Reading a Binding Site Through Single Replacements: A Nanobody Against a Sulfur Carrier Protein

Close to the end of this target's chain, a phenylalanine follows two prolines, placing a broad aromatic ring beside a flexible tail. The protein is the sulfur carrier subunit of molybdopterin synthase, from a Flavobacteriaceae bacterium. Proteins of this family carry sulfur on a C-terminal glycine-glycine tail for building the molybdenum cofactor.

Target sequence: MKIKIRYFGQLTEIIGKKKEEISTESKNIIHLKEDLIKLHPVLKKYTIQIAQNNEIMGEKDILNSSQIDIFPPFSGG

The ring belongs to Phe74. Around it lie Phe8 and Phe71 on neighboring strands, Pro72 and Pro73 just before it, and a charged border that includes Arg6, Lys18 and Lys19. A binder must therefore cover greasy rings and also answer positive charge.

The binder is a nanobody, a single antibody domain that makes contact through three loops. Its residues are counted straight along the chain, not by an antibody numbering scheme.

Starting binder sequence: EVQLVESGGGLVQAGGSLRLSCAASGFTLSNKYTTWYRQAPGKEREWVAAIFTPEMTSYADSVKGRFTISRDNSKNTVYLQMNSLKPEDTAVYYCNVEVYDDDDDDPDYWGQGTQVTVSS

This is the structural model for those sequences.
């Protein structure tokens, strides 16, 4: 399936783009993170936060949106 | 017309406090990713703090524990509370808001900047 990714903050400079579309078979957030790291190995250096529908997702949460937001780490977590 | 206006900068002695404001007009700040950046003379622009929701905030290591970012949706304004200021915090502080539109390039909005000068 195709998913639109939006990068926020300093991640836009690190990745070199604000958004992209990817094809993935992943069903949950941890597998999506693995797909993103394969595509952008530099992400391995960072603890990124993934959101869908304006909510931060845990790694075992289900991927259920065609649009995903990627944030730099948040304080206090 | 979209506008961001920073205010609250000034001259303060080391150890003092300032509160910066970033007031938006022409769009709402709620659920928008808002970032404070700063730039000292002769240096690259550095990100300082960011807010997406009231519970989703981020800080540069150099300001953690001293700066607090917040948003007042009723005033459509983001704040940066700066405590325990140091001379190395001297910079022009800029507010940036990232907006994503489906049909357009994704514009960033920037304020003019507000000067913060920390003296000993």
């Amino acid at each position: 399936m195709k998913i639109k990714i939006r990068y926020f903050g300093q991640l836009t400079e690190i990745i070199g783009k604000k958004k992209e579309e990817i094809s993935t078979e992943s069903k949950n957030i941890i597998h999506l993170k693995e797909d993103l790291i394969k595509l952008h190995p530099v992400l391995k250096k960072y603890t990124i936060q993934i959101a869908q529908n304006n909510e931060i997702m845990g790694e075992k949460d289900i991927l259920n949106s065609s649009q995903i937001d990627i944030f730099p780490p948040f304080s206090g977590g | 017309e979209v506008q961001l206006v920073e205010s609250g900068g000034g001259l303060v002695q080391a150890g003092g406090s300032l509160r910066l404001s970033c007031a938006a007009s022409g769009f709402t700040l709620s659920n928008k990713y808002t970032t404070w950046y700063r730039q000292a003379p002769g240096k690259e622009r550095e990100w300082v703090a960011a807010i997406f929701t009231p519970e989703m905030t981020s800080y540069a290591d150099s300001v953690k524990g001293r700066f607090t970012i917040s948003r007042d949706n009723s005033k459509n304004t983001v704040y940066l509370q700066m405590n325990s200021l140091k001379p190395e915090d001297t910079a022009v502080y800029y507010c940036n808001v990232e907006v994503y539109d489906d049909d357009d390039d994704d514009p960033d909005y920037w304020g003019q900047g507000t000067q913060v000068t920390v003296s000993s």

In the starting model, the first loop's Tyr33 packed on the target's Phe8, Gly9 and Phe71. From the second loop, Phe52 covered Asn54 and Phe71, Met56 reached Ile56, Phe71 and Phe74, Thr57 paired backbone to backbone with Ser75, and Ser58 touched Phe74 and bonded to the backbone of Pro73. In the third loop, Glu98 and Tyr100 lay against Phe8, while Asp106 and Asp108 formed salt bridges with Lys19 and Lys18. Every structure here is a prediction, and each verdict on binding was computed from the predicted interface, not measured. Whether any of these designs binds in reality is unknown. Each step was compared with the template, the best design so far.

When phenylalanine 52 to aspartate was put into the binder, predicted affinity for the target fell sharply, and the template stayed as it was. Phe52 had packed on the target's Asn54 and Phe71. The model could not place Asp52 reliably, so its new contacts cannot be described. A small, charged side chain is a poor substitute for an aromatic ring against Phe71, which probably contributed to the loss.

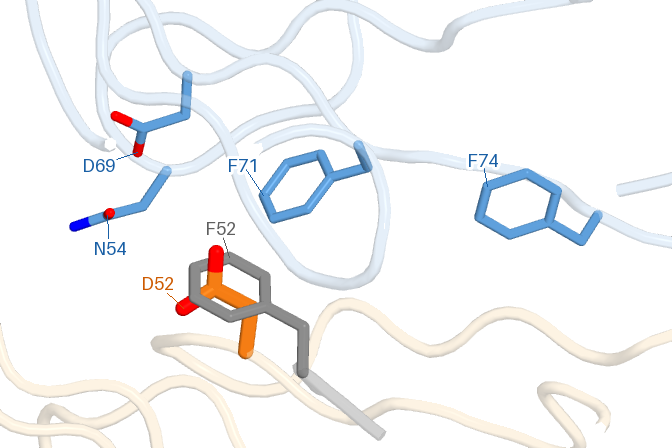
Phenylalanine 52 to aspartate, with the old side chain in gray, the new one in orange, and the target's Asn54, Asp69, Phe71 and Phe74 in blue. Dashes in these pictures mark polar contacts in a single prediction; a bond that most other predictions lack is treated as absent in the text.

The second step paired tyrosine 100 to arginine with aspartate 108 to threonine; in summary, a neutral change by prediction, and the template was kept. Tyr100 had packed on the target's Arg6, Phe8 and Lys18 and bonded to the backbone of Tyr7. Arg100 still covered Arg6 and Phe8 and gained a salt bridge with Asp69, but it brought one positive charge near another at Arg6. Thr108 lost the salt bridge with Lys18. The new charge pair may have offset these losses.

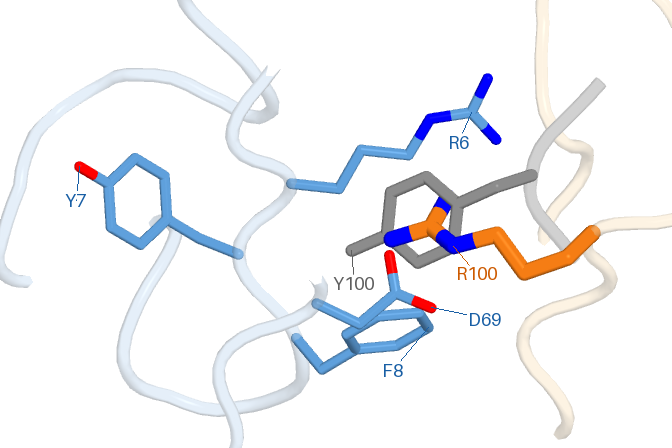
Tyrosine 100 to arginine, with the old binder laid onto the new pose and the target's Arg6, Tyr7, Phe8 and Asp69 shown.

The bottom line on tyrosine 100 to proline was poorer predicted binding, so the template did not change. The tyrosine's ring had rested on Phe8, flanked by the target's Arg6 and Lys18. Proline's position was too uncertain to read contacts from. It is smaller and has no side-chain hydrogen-bonding group, so it could not have replaced the tyrosine's bond to Tyr7, a likely part of the loss.

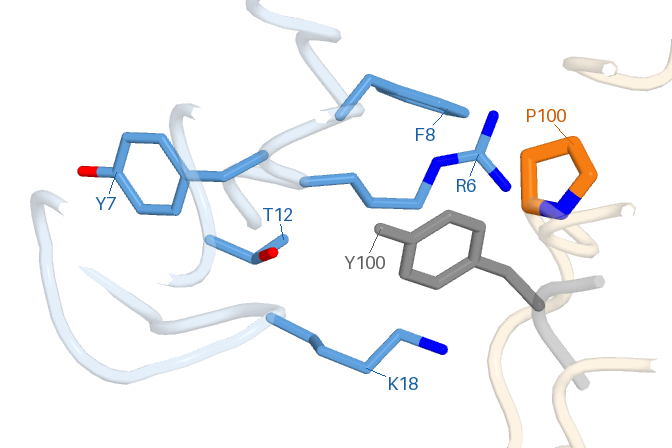
Tyrosine 100 to proline, laid onto the earlier design's pose, with the target's Arg6, Tyr7, Phe8, Thr12 and Lys18.

Serine 58 to glutamate and aspartate 106 to tyrosine, placed together in the binder and compared with the template, produced looser predicted binding; neither was carried forward. Ser58 had touched Phe74 and bonded to Pro73's backbone, while Asp106 had paired with Lys19 and made a backbone bond to Lys18. Neither new side chain was placed dependably. Tyrosine cannot supply the negative charge of aspartate beside these lysines, a plausible reason for some of the loss, though the two replacements were not separated.

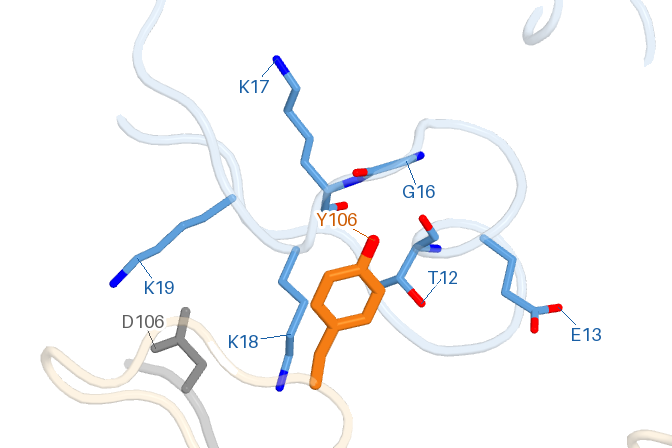
Aspartate 106 to tyrosine, laid onto the earlier design's pose, near the target's Thr12, Glu13, Gly16, Lys17, Lys18 and Lys19.

The next variant carried tyrosine 59 to isoleucine and aspartate 102 to leucine, and its predicted binding underperformed the template, which was retained. Both original residues sat at the edge of the interface, Tyr59 lightly touching the target's Ser75 and Asp102 lightly touching Lys4. The new side chains had no trustworthy pose. Leucine removes a negative charge near a lysine, which may have hurt, but the slight starting contacts do not fully explain the result.

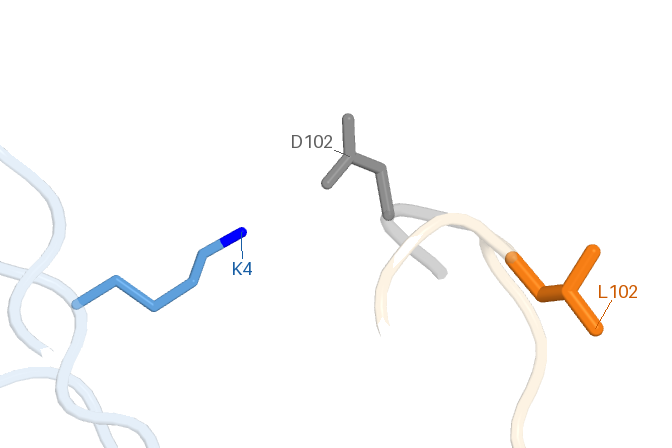
Aspartate 102 to leucine, laid onto the earlier design's pose, with the target's Lys4.

Tyrosine 33 to valine was then combined with aspartate 101 to tryptophan; set against the template, the variant was predicted to bind much more weakly, and the template stood. Tyr33 had packed on the target's Phe8, Gly9 and Phe71, while Asp101 only grazed Lys19. The modelled positions of both newcomers were doubtful. Valine has no aromatic ring to spread over the two phenylalanines, a likely contributor, but the pair cannot be untangled.

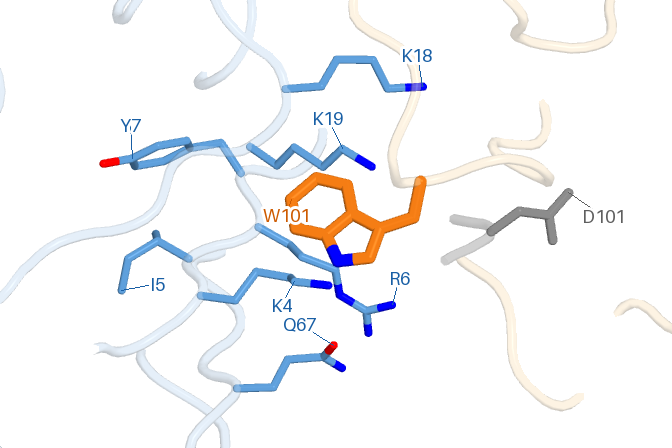
Aspartate 101 to tryptophan, laid onto the earlier design's pose, among the target's Lys4, Ile5, Arg6, Tyr7, Lys18, Lys19 and Gln67.

When asparagine 31 to glycine and glutamate 55 to arginine were put into the binder, predicted affinity held, and the template was left unchanged. Asn31 had made only slight contact with the target's Asn54, and glycine made no steady contact. Residue 55 faced no target residue before or after. Elsewhere, Phe52 came to pack on Phe74 and Asp104 formed a salt bridge with Lys19. With so little at stake at either position, a small net effect is unsurprising.

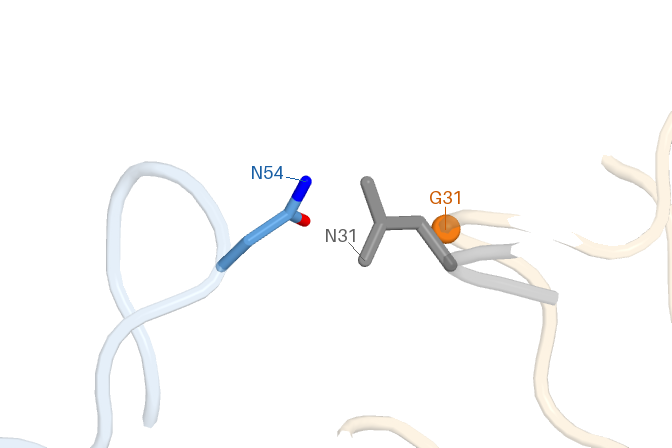
Asparagine 31 to glycine, shown with the target's Asn54.

In summary, serine 58 to valine with tyrosine 59 to asparagine was a predicted setback, and the template remained in place. Ser58 had bonded to the backbone of the target's Pro73 and packed on Phe74, with Tyr59 close to Ser75. The new contacts were not modelled with confidence. Valine's side chain cannot form a hydrogen bond, so losing the link to Pro73 may have mattered, but the share due to Asn59 is unknown.

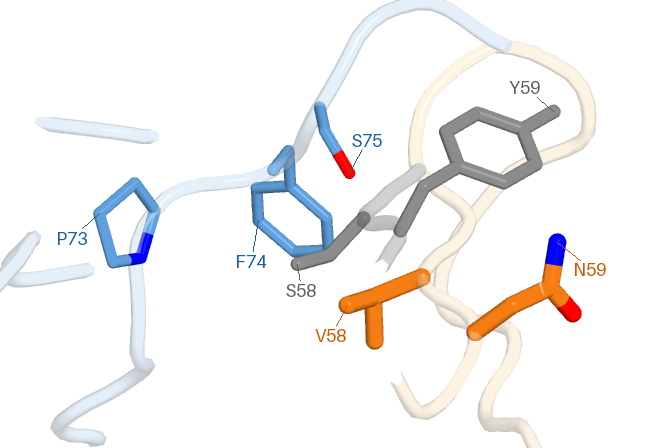
Serine 58 to valine and tyrosine 59 to asparagine, with the target's Pro73, Phe74 and Ser75.

The bottom line on valine 99 to glutamine with tyrosine 100 to histidine was improved predicted binding, and this pair became the new template. His100 kept all of the tyrosine's listed contacts: packing on Arg6, Phe8 and Lys18, and a bond to the backbone of Tyr7. At position 99, where valine had hardly met Lys18, the glutamine's backbone now bonded to it. Phe52 also gained packing on Phe74, while Asp106 lost its salt bridge with Lys19. Histidine is a smaller aromatic that can still stack and hydrogen-bond, which may be why it was tolerated; the gain belongs to the pair.

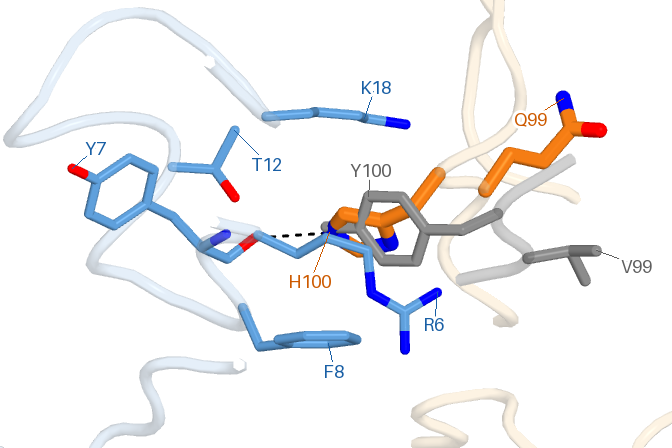
Valine 99 to glutamine and tyrosine 100 to histidine, with the target's Arg6, Tyr7, Phe8, Thr12 and Lys18.

Tyrosine 33 to tryptophan in the binder, compared with this new template, produced looser predicted binding and was not kept. The tyrosine now packed on the target's Phe8, Gly9, Phe71 and Phe74. Tryptophan held all four and added Pro72, and Ser58 regained a bond to Pro73's backbone, yet Phe52 lost its packing on Phe74. The larger ring may have crowded its neighbor, so that more contact at one residue did not mean a better interface.

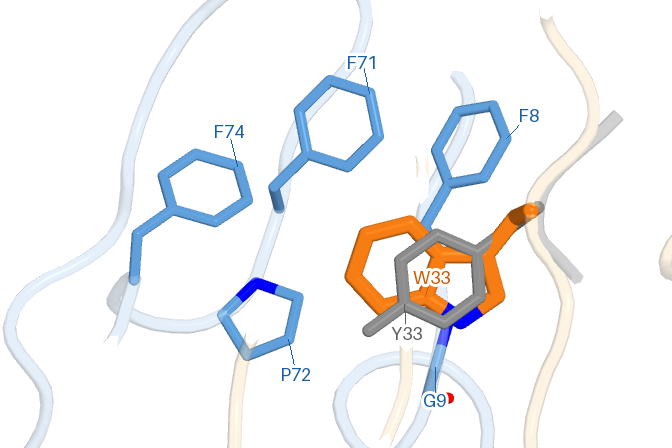
Tyrosine 33 to tryptophan, surrounded by the target's Phe8, Gly9, Phe71, Pro72 and Phe74.

The glutamate 55 to lysine variant's predicted binding outperformed the template, and lysine was carried forward. Neither side chain made steady contact with the target. The one listed gain was nearby, where the backbone of Tyr59 bonded to Ser75. Because this replacement was made alone, the improvement can be assigned to it, but the contacts do not show how it arose.

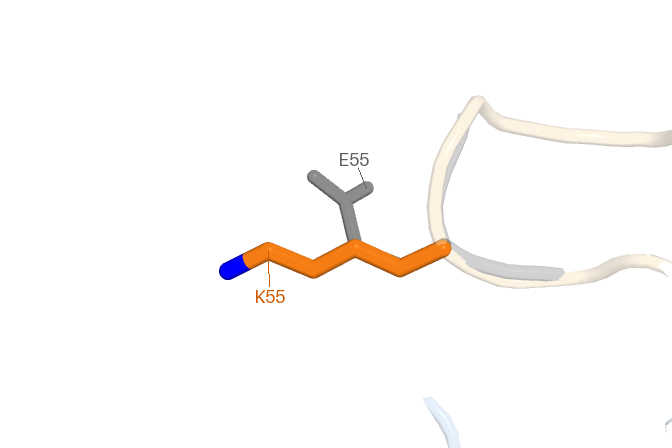
Glutamate 55 to lysine, with no target residue close enough to be drawn.

Phenylalanine 52 to lysine came next, together with aspartate 103 to tyrosine; against the template, the variant was predicted to bind far more weakly, and it was set aside. Phe52 had by now packed on the target's Phe8, Phe71 and Phe74. Lys52 kept the first two and bonded to Asn54, but lost Phe74 and placed its positive charge near Arg6. Tyr103 lost a slight contact with Lys19. New bonds from Ser58 to Pro73 and from His100 to Arg6 accompanied the loss of Asn31's bond to Asn54 and Tyr59's to Ser75. Charge repulsion and poorer aromatic cover are likely causes.

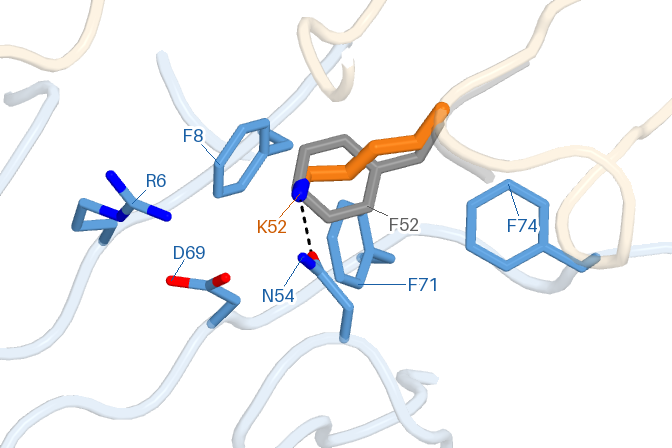
Phenylalanine 52 to lysine, with the target's Arg6, Phe8, Asn54, Asp69, Phe71 and Phe74.

When methionine 56 to isoleucine and serine 58 to valine were put into the binder, predicted affinity fell steeply, leaving the template as before. Ile56 kept the target's Ile56 and Phe71 and met Asn54, but lost Phe74. Val58 still packed on Phe74, as the serine had. Thr57 lost its backbone pairing with Ser75, Asn31 its bond to Asn54, and Phe52 its contact with Phe74. Isoleucine's shorter, branched side chain may fit less well than flexible methionine, though the pair leaves this unproven.

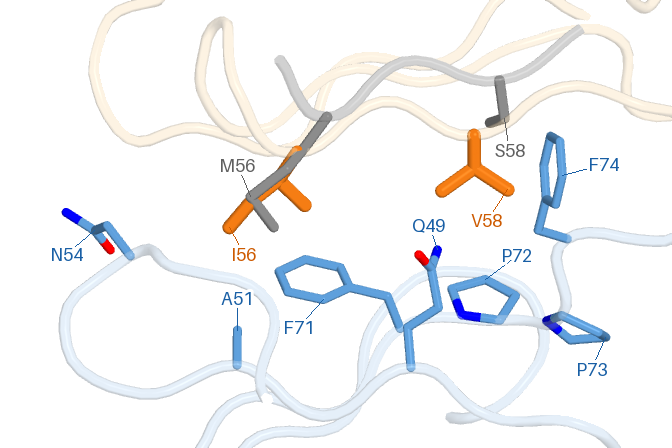
Methionine 56 to isoleucine and serine 58 to valine, with the target's Gln49, Ala51, Asn54, Phe71, Pro72, Pro73 and Phe74.

In summary, asparagine 31 to glycine with histidine 100 to aspartate was a large predicted setback, and the template was retained. Asn31 had been bonded to the target's Asn54, and His100 had packed on Arg6, Phe8 and Lys18 while bonding to Tyr7's backbone. The replacements could not be positioned reliably. Aspartate could in principle attract the nearby positive charges, but it is too small to cover Phe8 as histidine did, which may have outweighed that benefit.

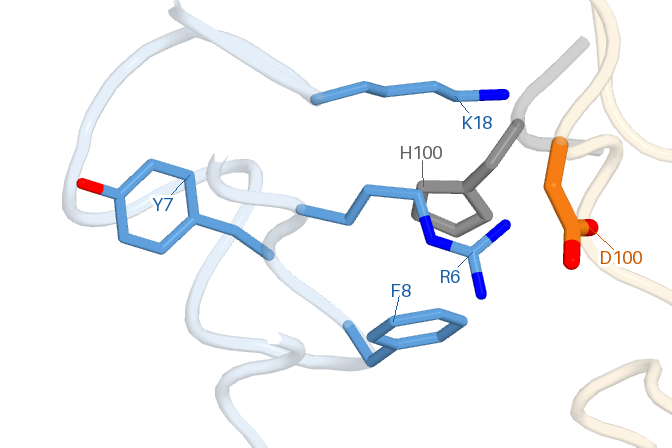
Histidine 100 to aspartate, laid onto the earlier design's pose, with the target's Arg6, Tyr7, Phe8 and Lys18.

The bottom line on tyrosine 33 to tryptophan with threonine 57 to proline was much poorer predicted binding, so neither entered the template. Tyr33 had covered the target's Phe8, Gly9, Phe71 and Phe74, and Thr57 had paired with Ser75 through its backbone. The new contacts were too uncertain to interpret. Proline's rigid backbone lacks the usual N–H group, so it may have disturbed that pairing, but tryptophan was present too.

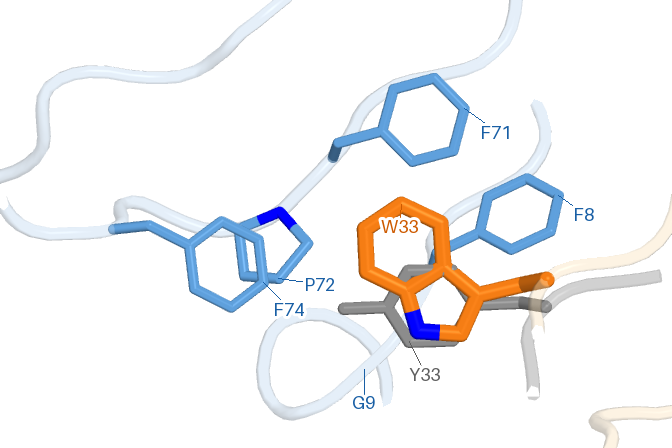
Tyrosine 33 to tryptophan, with the target's Phe8, Gly9, Phe71, Pro72 and Phe74.

Serine 30 to isoleucine and tyrosine 59 to threonine, together in the binder and compared with the template, produced tighter predicted binding, and both were adopted. Residue 30 made no steady contact with the target in either form. Thr59 lost the backbone bond to Ser75 and kept only a light touch there. The listed contacts therefore do not account for the gain, nor do they show which replacement brought it.

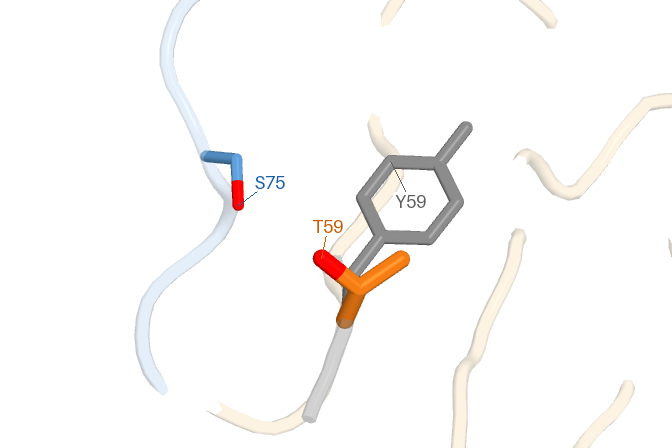
Tyrosine 59 to threonine, beside the target's Ser75.

This last template was the best design overall, predicted to bind far better than the starting binder, though its modelled interface deserves only moderate confidence. It carries isoleucine 30, lysine 55, threonine 59, glutamine 99 and histidine 100.

Best binder sequence: EVQLVESGGGLVQAGGSLRLSCAASGFTLINKYTTWYRQAPGKEREWVAAIFTPKMTSTADSVKGRFTISRDNSKNTVYLQMNSLKPEDTAVYYCNVEQHDDDDDDPDYWGQGTQVTVSS

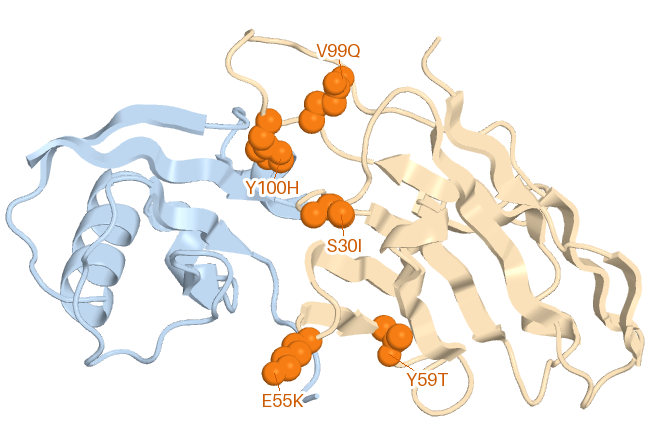
The whole final complex, with the target in pale blue, the binder in pale orange, and the side chains that differ from the start as orange spheres.

The predictions favor a binder that meets this target's phenylalanines with well-fitted, mostly uncharged side chains. Position 52 calls for an aromatic residue over Phe8, Phe71 and Phe74; both charged replacements there fared far worse, although lysine came with a second change. Position 33 favors tyrosine: tryptophan alone was worse, and valine failed in a pair. Methionine at 56 reaches Ile56, Phe71 and Phe74, and isoleucine was no help in the one pair that tried it. Position 100 wants a side chain that can cover Phe8 beside Arg6 and Lys18. Histidine did so in a winning pair and arginine held level in another, whereas proline lost alone and aspartate lost in a pair.

At the edges, serine at 58 looks worth keeping, since its glutamate and valine variants all lost, always with a partner. The backbone pairing of Thr57 with Ser75 also seems worth protecting, and proline there is a risk. Aspartates at 104 and 108 suit Lys19 and Lys18 by charge, though threonine at 108 was tolerated in a neutral pair. Positions 30, 55 and 59 advise humility: changes there accompanied predicted gains that direct contacts do not explain, so residues at the rim are worth testing even when they seem to touch nothing.